A binder for this four-helix bundle copper-binding protein from Bacteroidota faces a chemically mixed surface. Valines, a leucine, isoleucines and a tyrosine lie along neighbouring helices, with lysines, an arginine and glutamates close by. The problem is to cover nonpolar surface without stripping water from charges that then find no partner.

Target sequence: MRNEKLLSTLGNCINHCNYCADACLDEDNVKMMKDCIRTDKVCAEVCSTLNQVLVTGYKNVDGLVKYCIEICNACADECGQHEHQHCQDCAKACRECAKACEAYLA

Starting minibinder, 66 residues: MSEEKKQIIEEIKRLAREADEKMGKPEMAKAFFEELDSLDLDVLRQILRMMRALQEKNEILSELAS

A model of the two together, with the target as the first chain:
């Protein structure tokens, strides 16, 4: 499958973002997690759309890849500010996804 | 560029600016806007569907957090 490494990394990022958002809803102070939840859901959606576009064979998608990089780094910045393990794990996954997207553009 | 493509691009820009503002990152989509003209119409339609889904989710999250 073409772009298999990037697609795998996108899938891992999607899973971590969706899990982290769900775990944030279960925290005792969910209002403190609002920005993390929002960025997780945005990041998961953008990564899912890029995955769908890439798997169907579209090649002229650099603008969407660049947006995905920005979103993934924003999500990693927000999640990385929280000490919960699900936030730290998500931040790491988002950083790796942004790096994979950068490599795709290089 | 077709009138449909122009209208879809403008709607994507509007929705992306709204999403960026809610995330507190108002310039995040700037490079994205510069590349939209080069995308196929089918890709633009998928992006527009994405942006509308994000808008709906943000409205739900704002209601839950209030």
């Amino acid at each position: 499958m073409r772009n298999e490494k990037l697609l795998s990394t996108l899938g891992n990022c999607i899973n971590h973002c969706n899990y982290c958002a769900d775990a944030c809803l279960d925290e005792d102070n969910v209002k403190m997690m609002k920005d993390c939840i929002r960025t997780d859901k945005v990041c998961a959606e953008v990564c899912s759309t890029l995955n769908q576009v890439l798997v169907t064979g579209y090649k002229n998608v650099d603008g969407l890849v660049k947006y995905c990089i920005e979103i993934c780094n924003a999500c990693a910045d927000e999640c990385g500010q929280h000490e919960h393990q699900h936030c730290q794990d998500c931040a790491k996954a988002c950083r790796e996804c942004a790096k994979a997207c950068e490599a795709y553009l290089a | 560029m077709s009138e449909e493509k122009k209208q879809i691009i403008e709607e994507i820009k509007r929705l992306a600016r709204e999403a960026d503002e809610k995330m507190g990152k108002p310039e995040m989509a700037k490079a994205f806007f510069e590349e939209l003209d080069s995308l196929d119409l089918d890709v633009l339609r998928q992006i527009l569907r994405m942006m509308r889904a994000l808008q709906e989710k943000n409205e739900i999250l704002s209601e839950l957090a209030s």

All structures and effects on binding here were computed by prediction, not measured. Each trial mutated the template, meaning the best design up to that point. Residues belong to the binder unless identified as the target's.

## Trial 1: E35N/L54Y

The bottom line on E35N/L54Y was poorer predicted binding. E35 had formed a salt bridge with target K66, and L54, in helix 3, had rested on target V42 and E45. The variant could not be placed reliably. Losing the charge or crowding a ring into the leucine's space could each have been responsible.

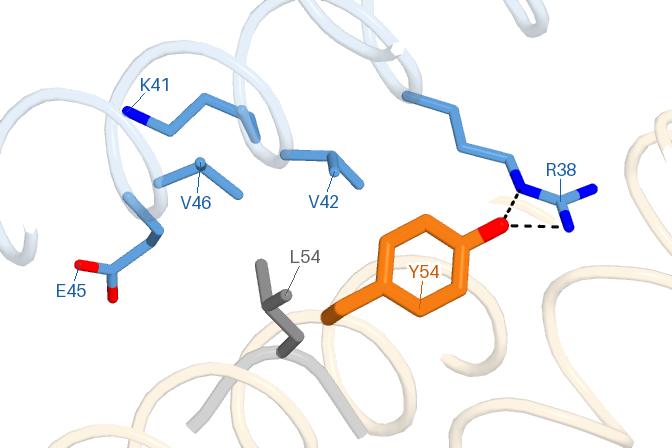
L54Y near target R38, K41, V42, E45 and V46, with the old side chain gray, the new one orange and target residues blue. Dashes in these pictures mark polar contacts in a single prediction; some don't hold up in repeat predictions, and the text doesn't count them.

## Trial 2: D20I/M50V

The takeaway for D20I/M50V was that modelled binding deteriorated. D20, in helix 1, had only grazed target Y67, whereas M50, in helix 3, had lain across target E45, V46 and T49. No dependable arrangement emerged, but a short, branched valine would plausibly fail to span that surface.

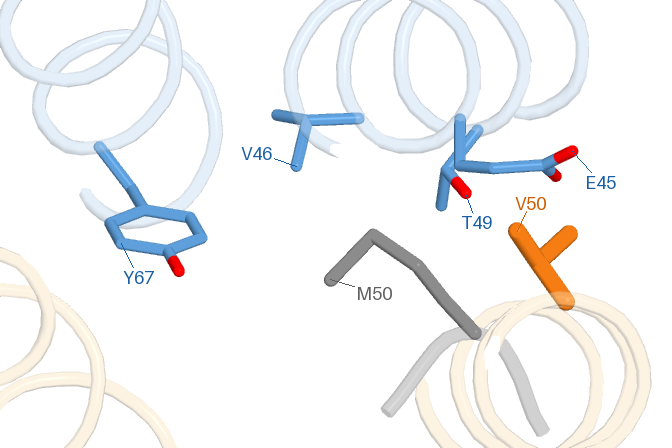
M50V beside target E45, V46, T49 and Y67.

## Trial 3: M23Y/A29F

For M23Y/A29F, the computed verdict on binding was neutral. M23, in helix 1, had contacted target T39, V42 and I71, and the tyrosine lay against target R38 instead. In the following loop, F29 touched target Y67 as alanine had. The contacts did not explain why the rearrangement cost so little, and the starting design remained the template.

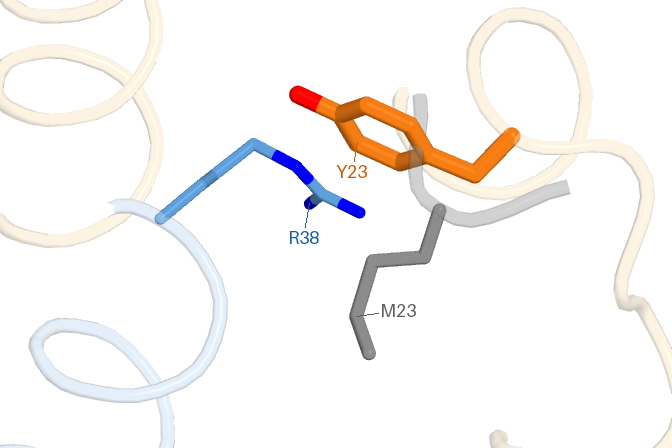
M23Y beside target R38, with the old binder laid onto the new pose.

## Trial 4: L54I/L61I

L54I/L61I came out as probably a far better binder in the prediction. Both positions lie in helix 3. I54 kept the leucine's contacts with target V42 and E45, while I61 added target K34 and K41 to I37 and R38. Elsewhere, M50 reached target L64 and Y67, and K25 paired with target D77, although D42 left target Y58. Branching nearer the backbone may have seated the helix better, but neither mutation was tested alone. The variant became the template.

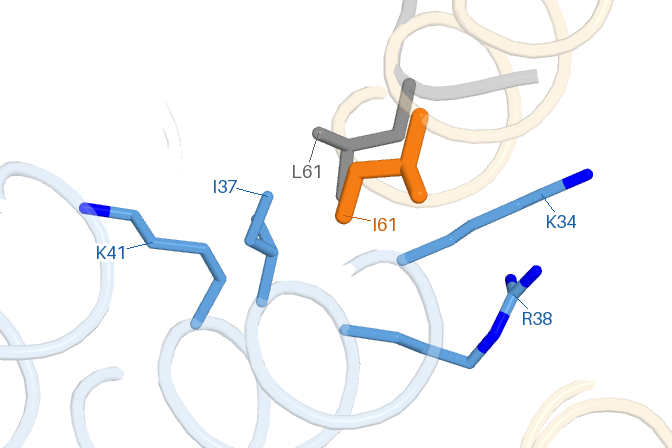
L61I among target K34, I37, R38 and K41.

## Trial 5: A16V/D20K/N58I

The model said A16V/D20K/N58I greatly weakened the interface. Position 16 remained marginal, but K20 gave up the aspartate's hydrogen bond to target Y67. In helix 3, I58 traded a hydrogen bond to target R38 for packing against target R38 and V42. The lost polar contacts or the added bulk may have been to blame.

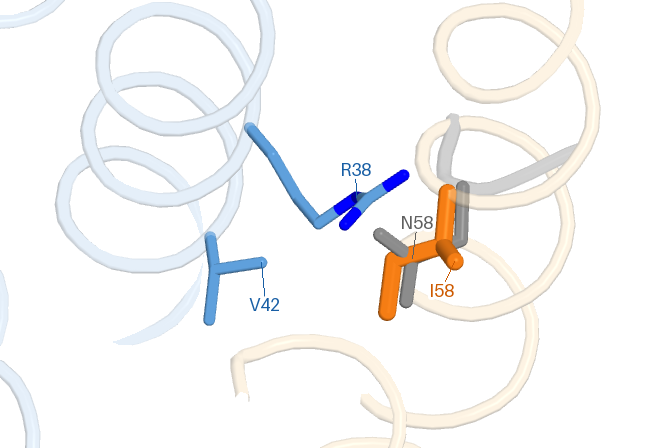
N58I beside target R38 and V42.

## Trial 6: E35D/I54E

E35D/I54E came down to poorer predicted binding. The shorter D35, in helix 2, lost the salt bridge to target K66. E54 left target V42 and lay against only target E45, probably an uncomfortable meeting of two acids. The binder shifted, and M50 came off target E45 and V46.

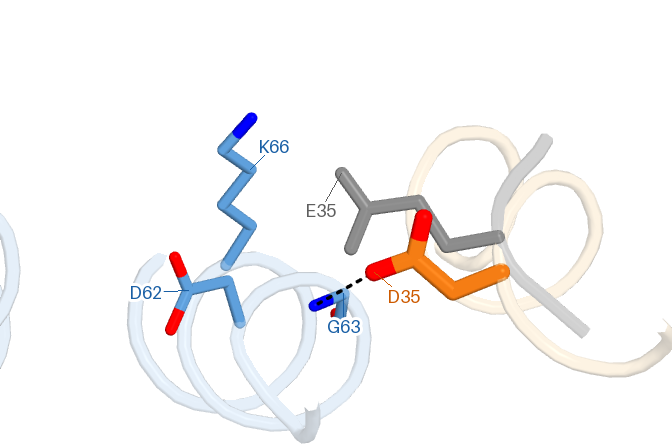
E35D near target D62, G63 and K66.

## Trial 7: M28E/Q46R

With M28E/Q46R, modelled binding deteriorated sharply. Loop residue M28 had covered target Y67, E70 and I71, whereas glutamate kept only target E70, bringing like charges together. R46 turned a glancing contact into a hydrogen bond with target Q52, apparently too little to offset the repulsion and lost packing.

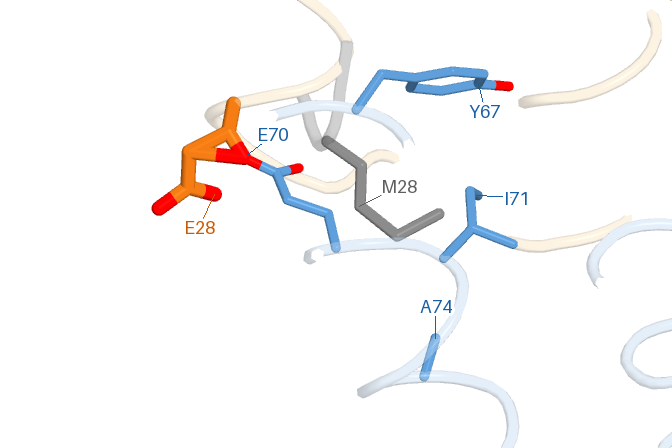
M28E near target Y67, E70, I71 and A74.

## Trial 8: M23W/I54N

The computed verdict on M23W/I54N was strongly unfavorable. M23 and I54 had both touched target V42, from different helices. Without a trustworthy structure for the variant, the cause was uncertain: tryptophan may have been too large, or asparagine too polar for that patch.

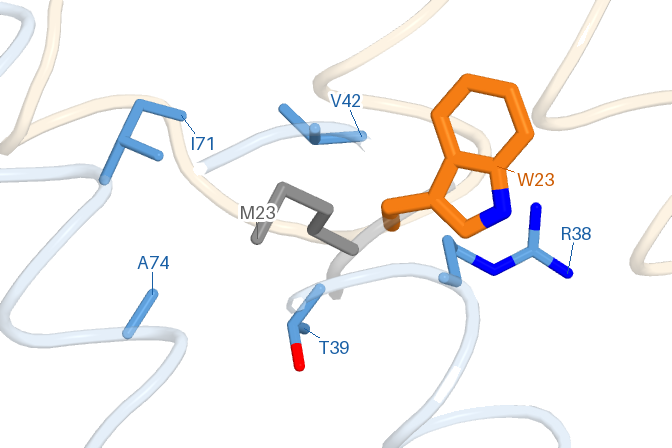
M23W laid onto the earlier design's pose, near target R38, T39, V42, I71 and A74.

## Trial 9: M23Y/M50F

According to the model, M23Y/M50F left a much weaker interface. M23 had bridged target helices, and M50 had stretched from target E45 across to L64 and Y67. The variant found no convincing position. Since M23Y had been tolerated alongside A29F, suspicion fell on the rigid ring at 50, though that comparison involved an earlier template.

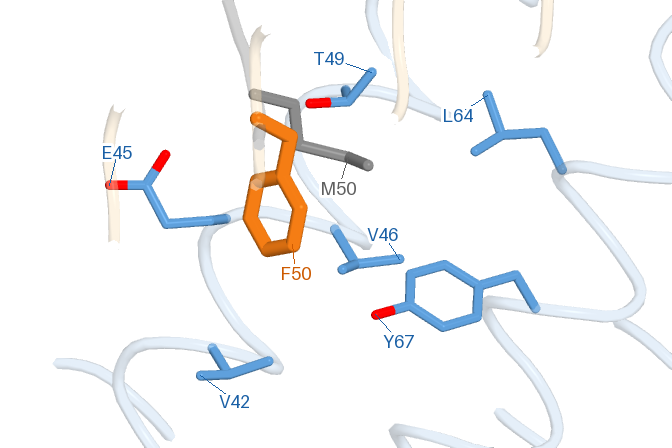
M50F among target V42, E45, V46, T49, L64 and Y67.

## Trial 10: D20L/F32S

D20L/F32S was predicted to be a worse binder. L20 exchanged a hydrogen bond to target Y67 for packing on target Y67 and I71. In helix 2, S32 kept target Y67 and hydrogen-bonded to target E70, but abandoned target G63 and L64. The new contacts seemingly could not replace the phenyl ring's coverage.

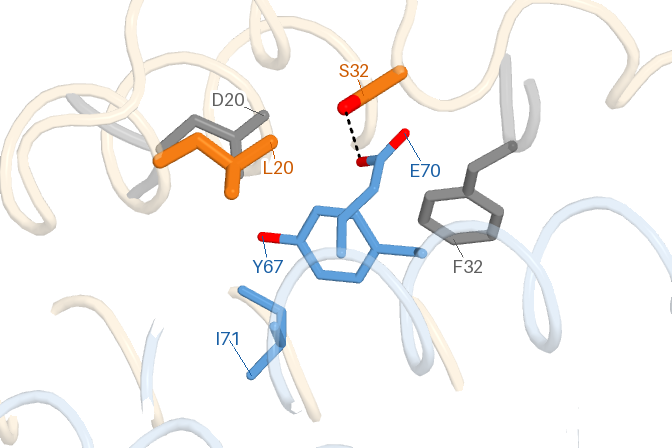
F32S and D20L near target Y67, E70 and I71, with the old binder laid onto the new pose.

## Trial 11: M23Y/K57A

The bottom line on M23Y/K57A was weaker computed binding. Y23 held none of the methionine's contacts. In helix 3, A57 lost the salt bridge to target E45 and scarcely reached target K41. Given the earlier tolerance of M23Y, the missing charge pair was a plausible cause, but it was not isolated.

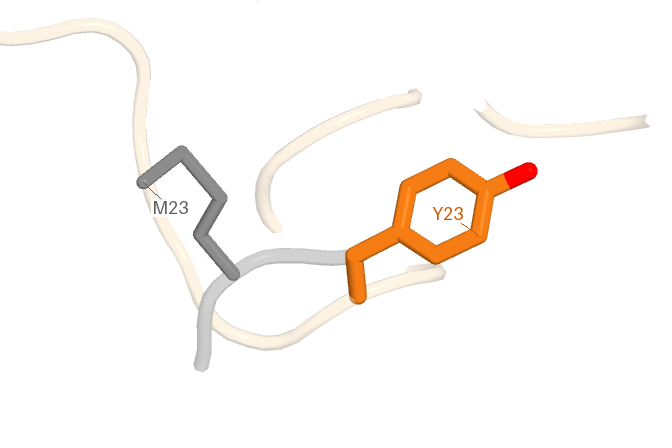
M23Y with the old binder laid onto the new pose and no target residue close enough to draw.

## Trial 12: A53L/S62D

The takeaway for A53L/S62D was that predicted binding improved. L53 offered a larger side chain to target E45, which alanine had already touched. Farther along helix 3, S62 had only skimmed target K34 and R38, and aspartate now formed a salt bridge with that arginine. An acid suits this basic patch, though either mutation could have supplied the gain. Both entered the template.

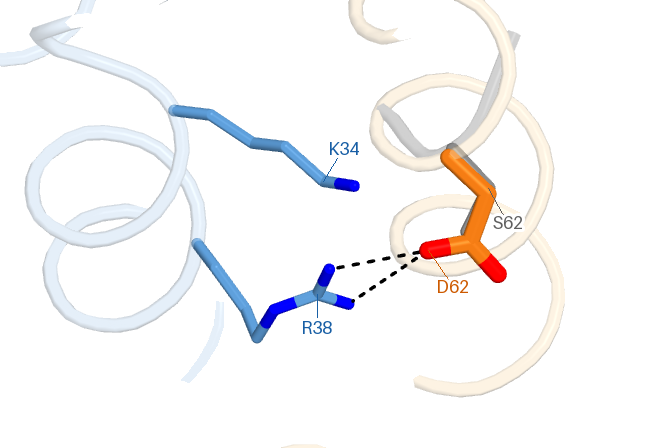
S62D beside target K34 and R38.

## Trial 13: K57Y/N58Y

For K57Y/N58Y, the modelled verdict was unfavorable. Y57 replaced the salt bridge to target E45 with a hydrogen bond, and Y58 lay on target R38 and V42 without the asparagine's hydrogen bond. R49 picked up target E45, but I61 lost target K41, suggesting that the rings disturbed the seating of helix 3.

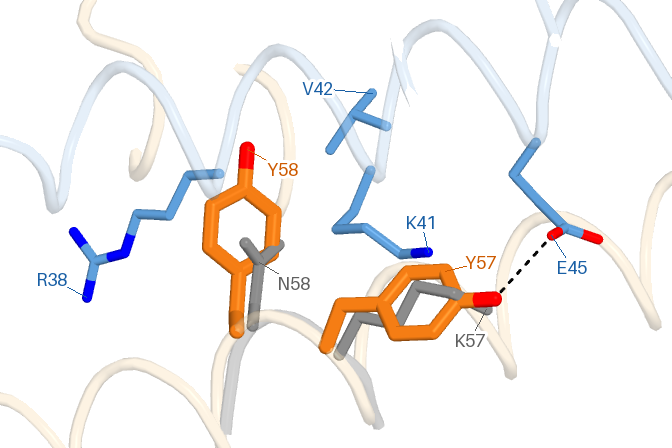
K57Y and N58Y near target R38, K41, V42 and E45.

## Trial 14: M28H/F32I

M28H/F32I registered in the prediction as probably a worse binder. H28 retained the methionine's partners and added a hydrogen bond to target E70, while I32 kept target G63 and Y67 and added target L64. These contacts did not explain the decline, although nearby K25 and A29 lost their hold on target A74 and Y67, respectively.

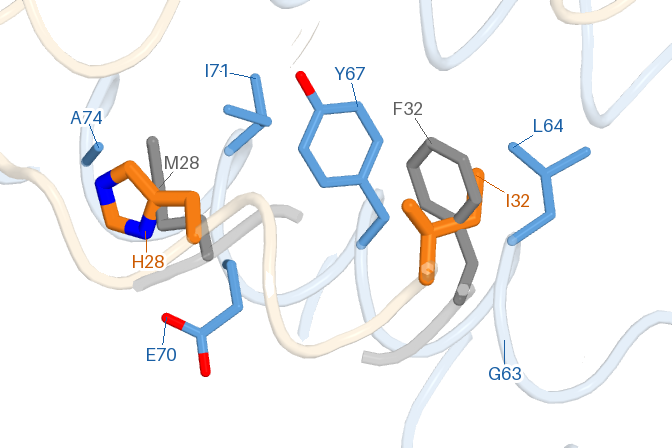
M28H and F32I near target G63, L64, Y67, E70, I71 and A74.

## Trial 15: E27D/A29G/N58A

The model said E27D/A29G/N58A strengthened the interface. Position 27 stayed peripheral, just brushing target E70. G29 exchanged packing on target Y67 for a backbone hydrogen bond to target E70, and F33 now met that tyrosine. A58 surrendered the hydrogen bond to target R38, while D62 gained a salt bridge with target K34. A more flexible loop and a small, helix-favoring alanine may each have helped. All three mutations were carried into the template.

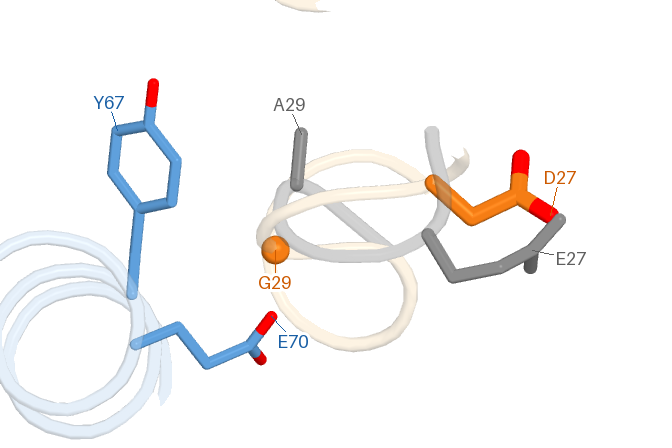
A29G and E27D near target Y67 and E70.

## Trial 16: F32H/L39E

F32H/L39E amounted to far poorer predicted binding. H32 stayed on target Y67 but left target G63 and L64 for E70. Loop residue L39 had rested on target N60, which glutamate hardly touched, and S38 lost its hydrogen bonds to the same asparagine. Making both positions polar probably loosened this end of the interface.

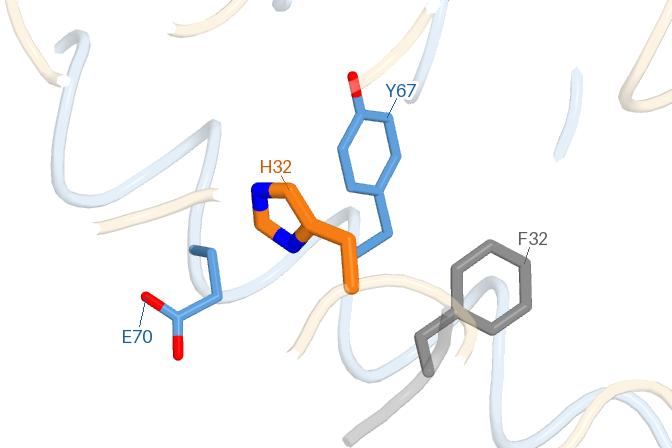
F32H near target Y67 and E70, with the old binder laid onto the new pose.

## Trial 17: F32Y/D40K/A65L

With F32Y/D40K/A65L, computed binding deteriorated severely. Y32 lost target L64, and loop residue K40 still touched target Y58 but without the backbone hydrogen bond. L65, at the end of helix 3, added target V30 to K34. G29 and F33 also let go of target E70 and Y67, so the extra hydroxyl may have unsettled its neighbourhood, though its share could not be separated.

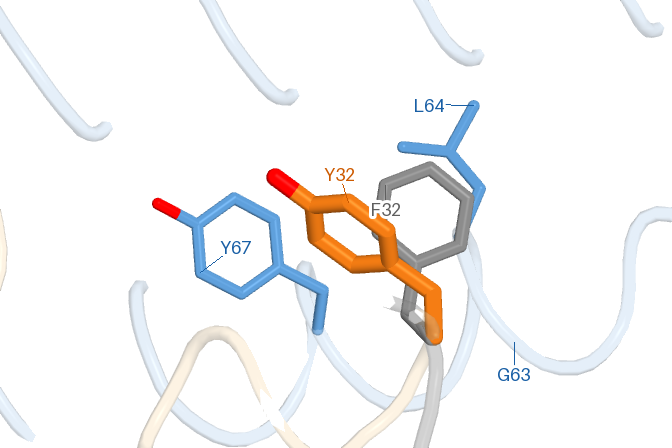
F32Y beside target G63, L64 and Y67.

## The resulting design

The best design overall came from trial 15 and was predicted to bind far better than the start. It carried E27D/A29G/A53L/L54I/N58A/L61I/S62D.

Final sequence: MSEEKKQIIEEIKRLAREADEKMGKPDMGKAFFEELDSLDLDVLRQILRMMRLIQEKAEIIDELAS

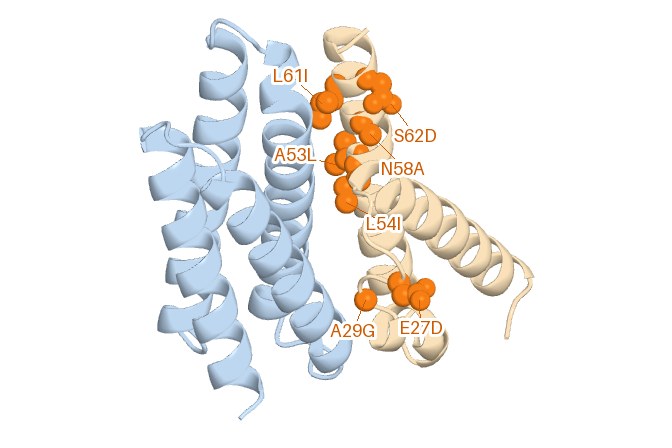
The final complex, with the target pale blue, the binder pale orange and side chains that differ from the start as orange spheres.

## What the target wants

The predictions favored a nonpolar stripe along helix 3: flexible M50 over target V46, T49 and Y67, I54 on target V42, and I61 against target K34, I37 and R38, with L53 alongside. They also favored keeping M23 and M28 on target I71, and F32 over target G63, L64 and Y67. Every variant that replaced F32 fared worse, even with tyrosine.

Around this core, the preferred design matched charges, with K57 opposite target E45 and D62 opposite target K34 and R38. It had small residues at 29 and 58, and backbone hydrogen bonds from G29, S38 and D40 to target E70, N60 and Y58, respectively.

The predictions argued against polar or aromatic residues at 54, valine or phenylalanine at 50, bulk at 58, an acid at 28 beside target E70, and replacing D20 or E35. Because mutations always came in groups, each of these preferences remains an inference from combinations.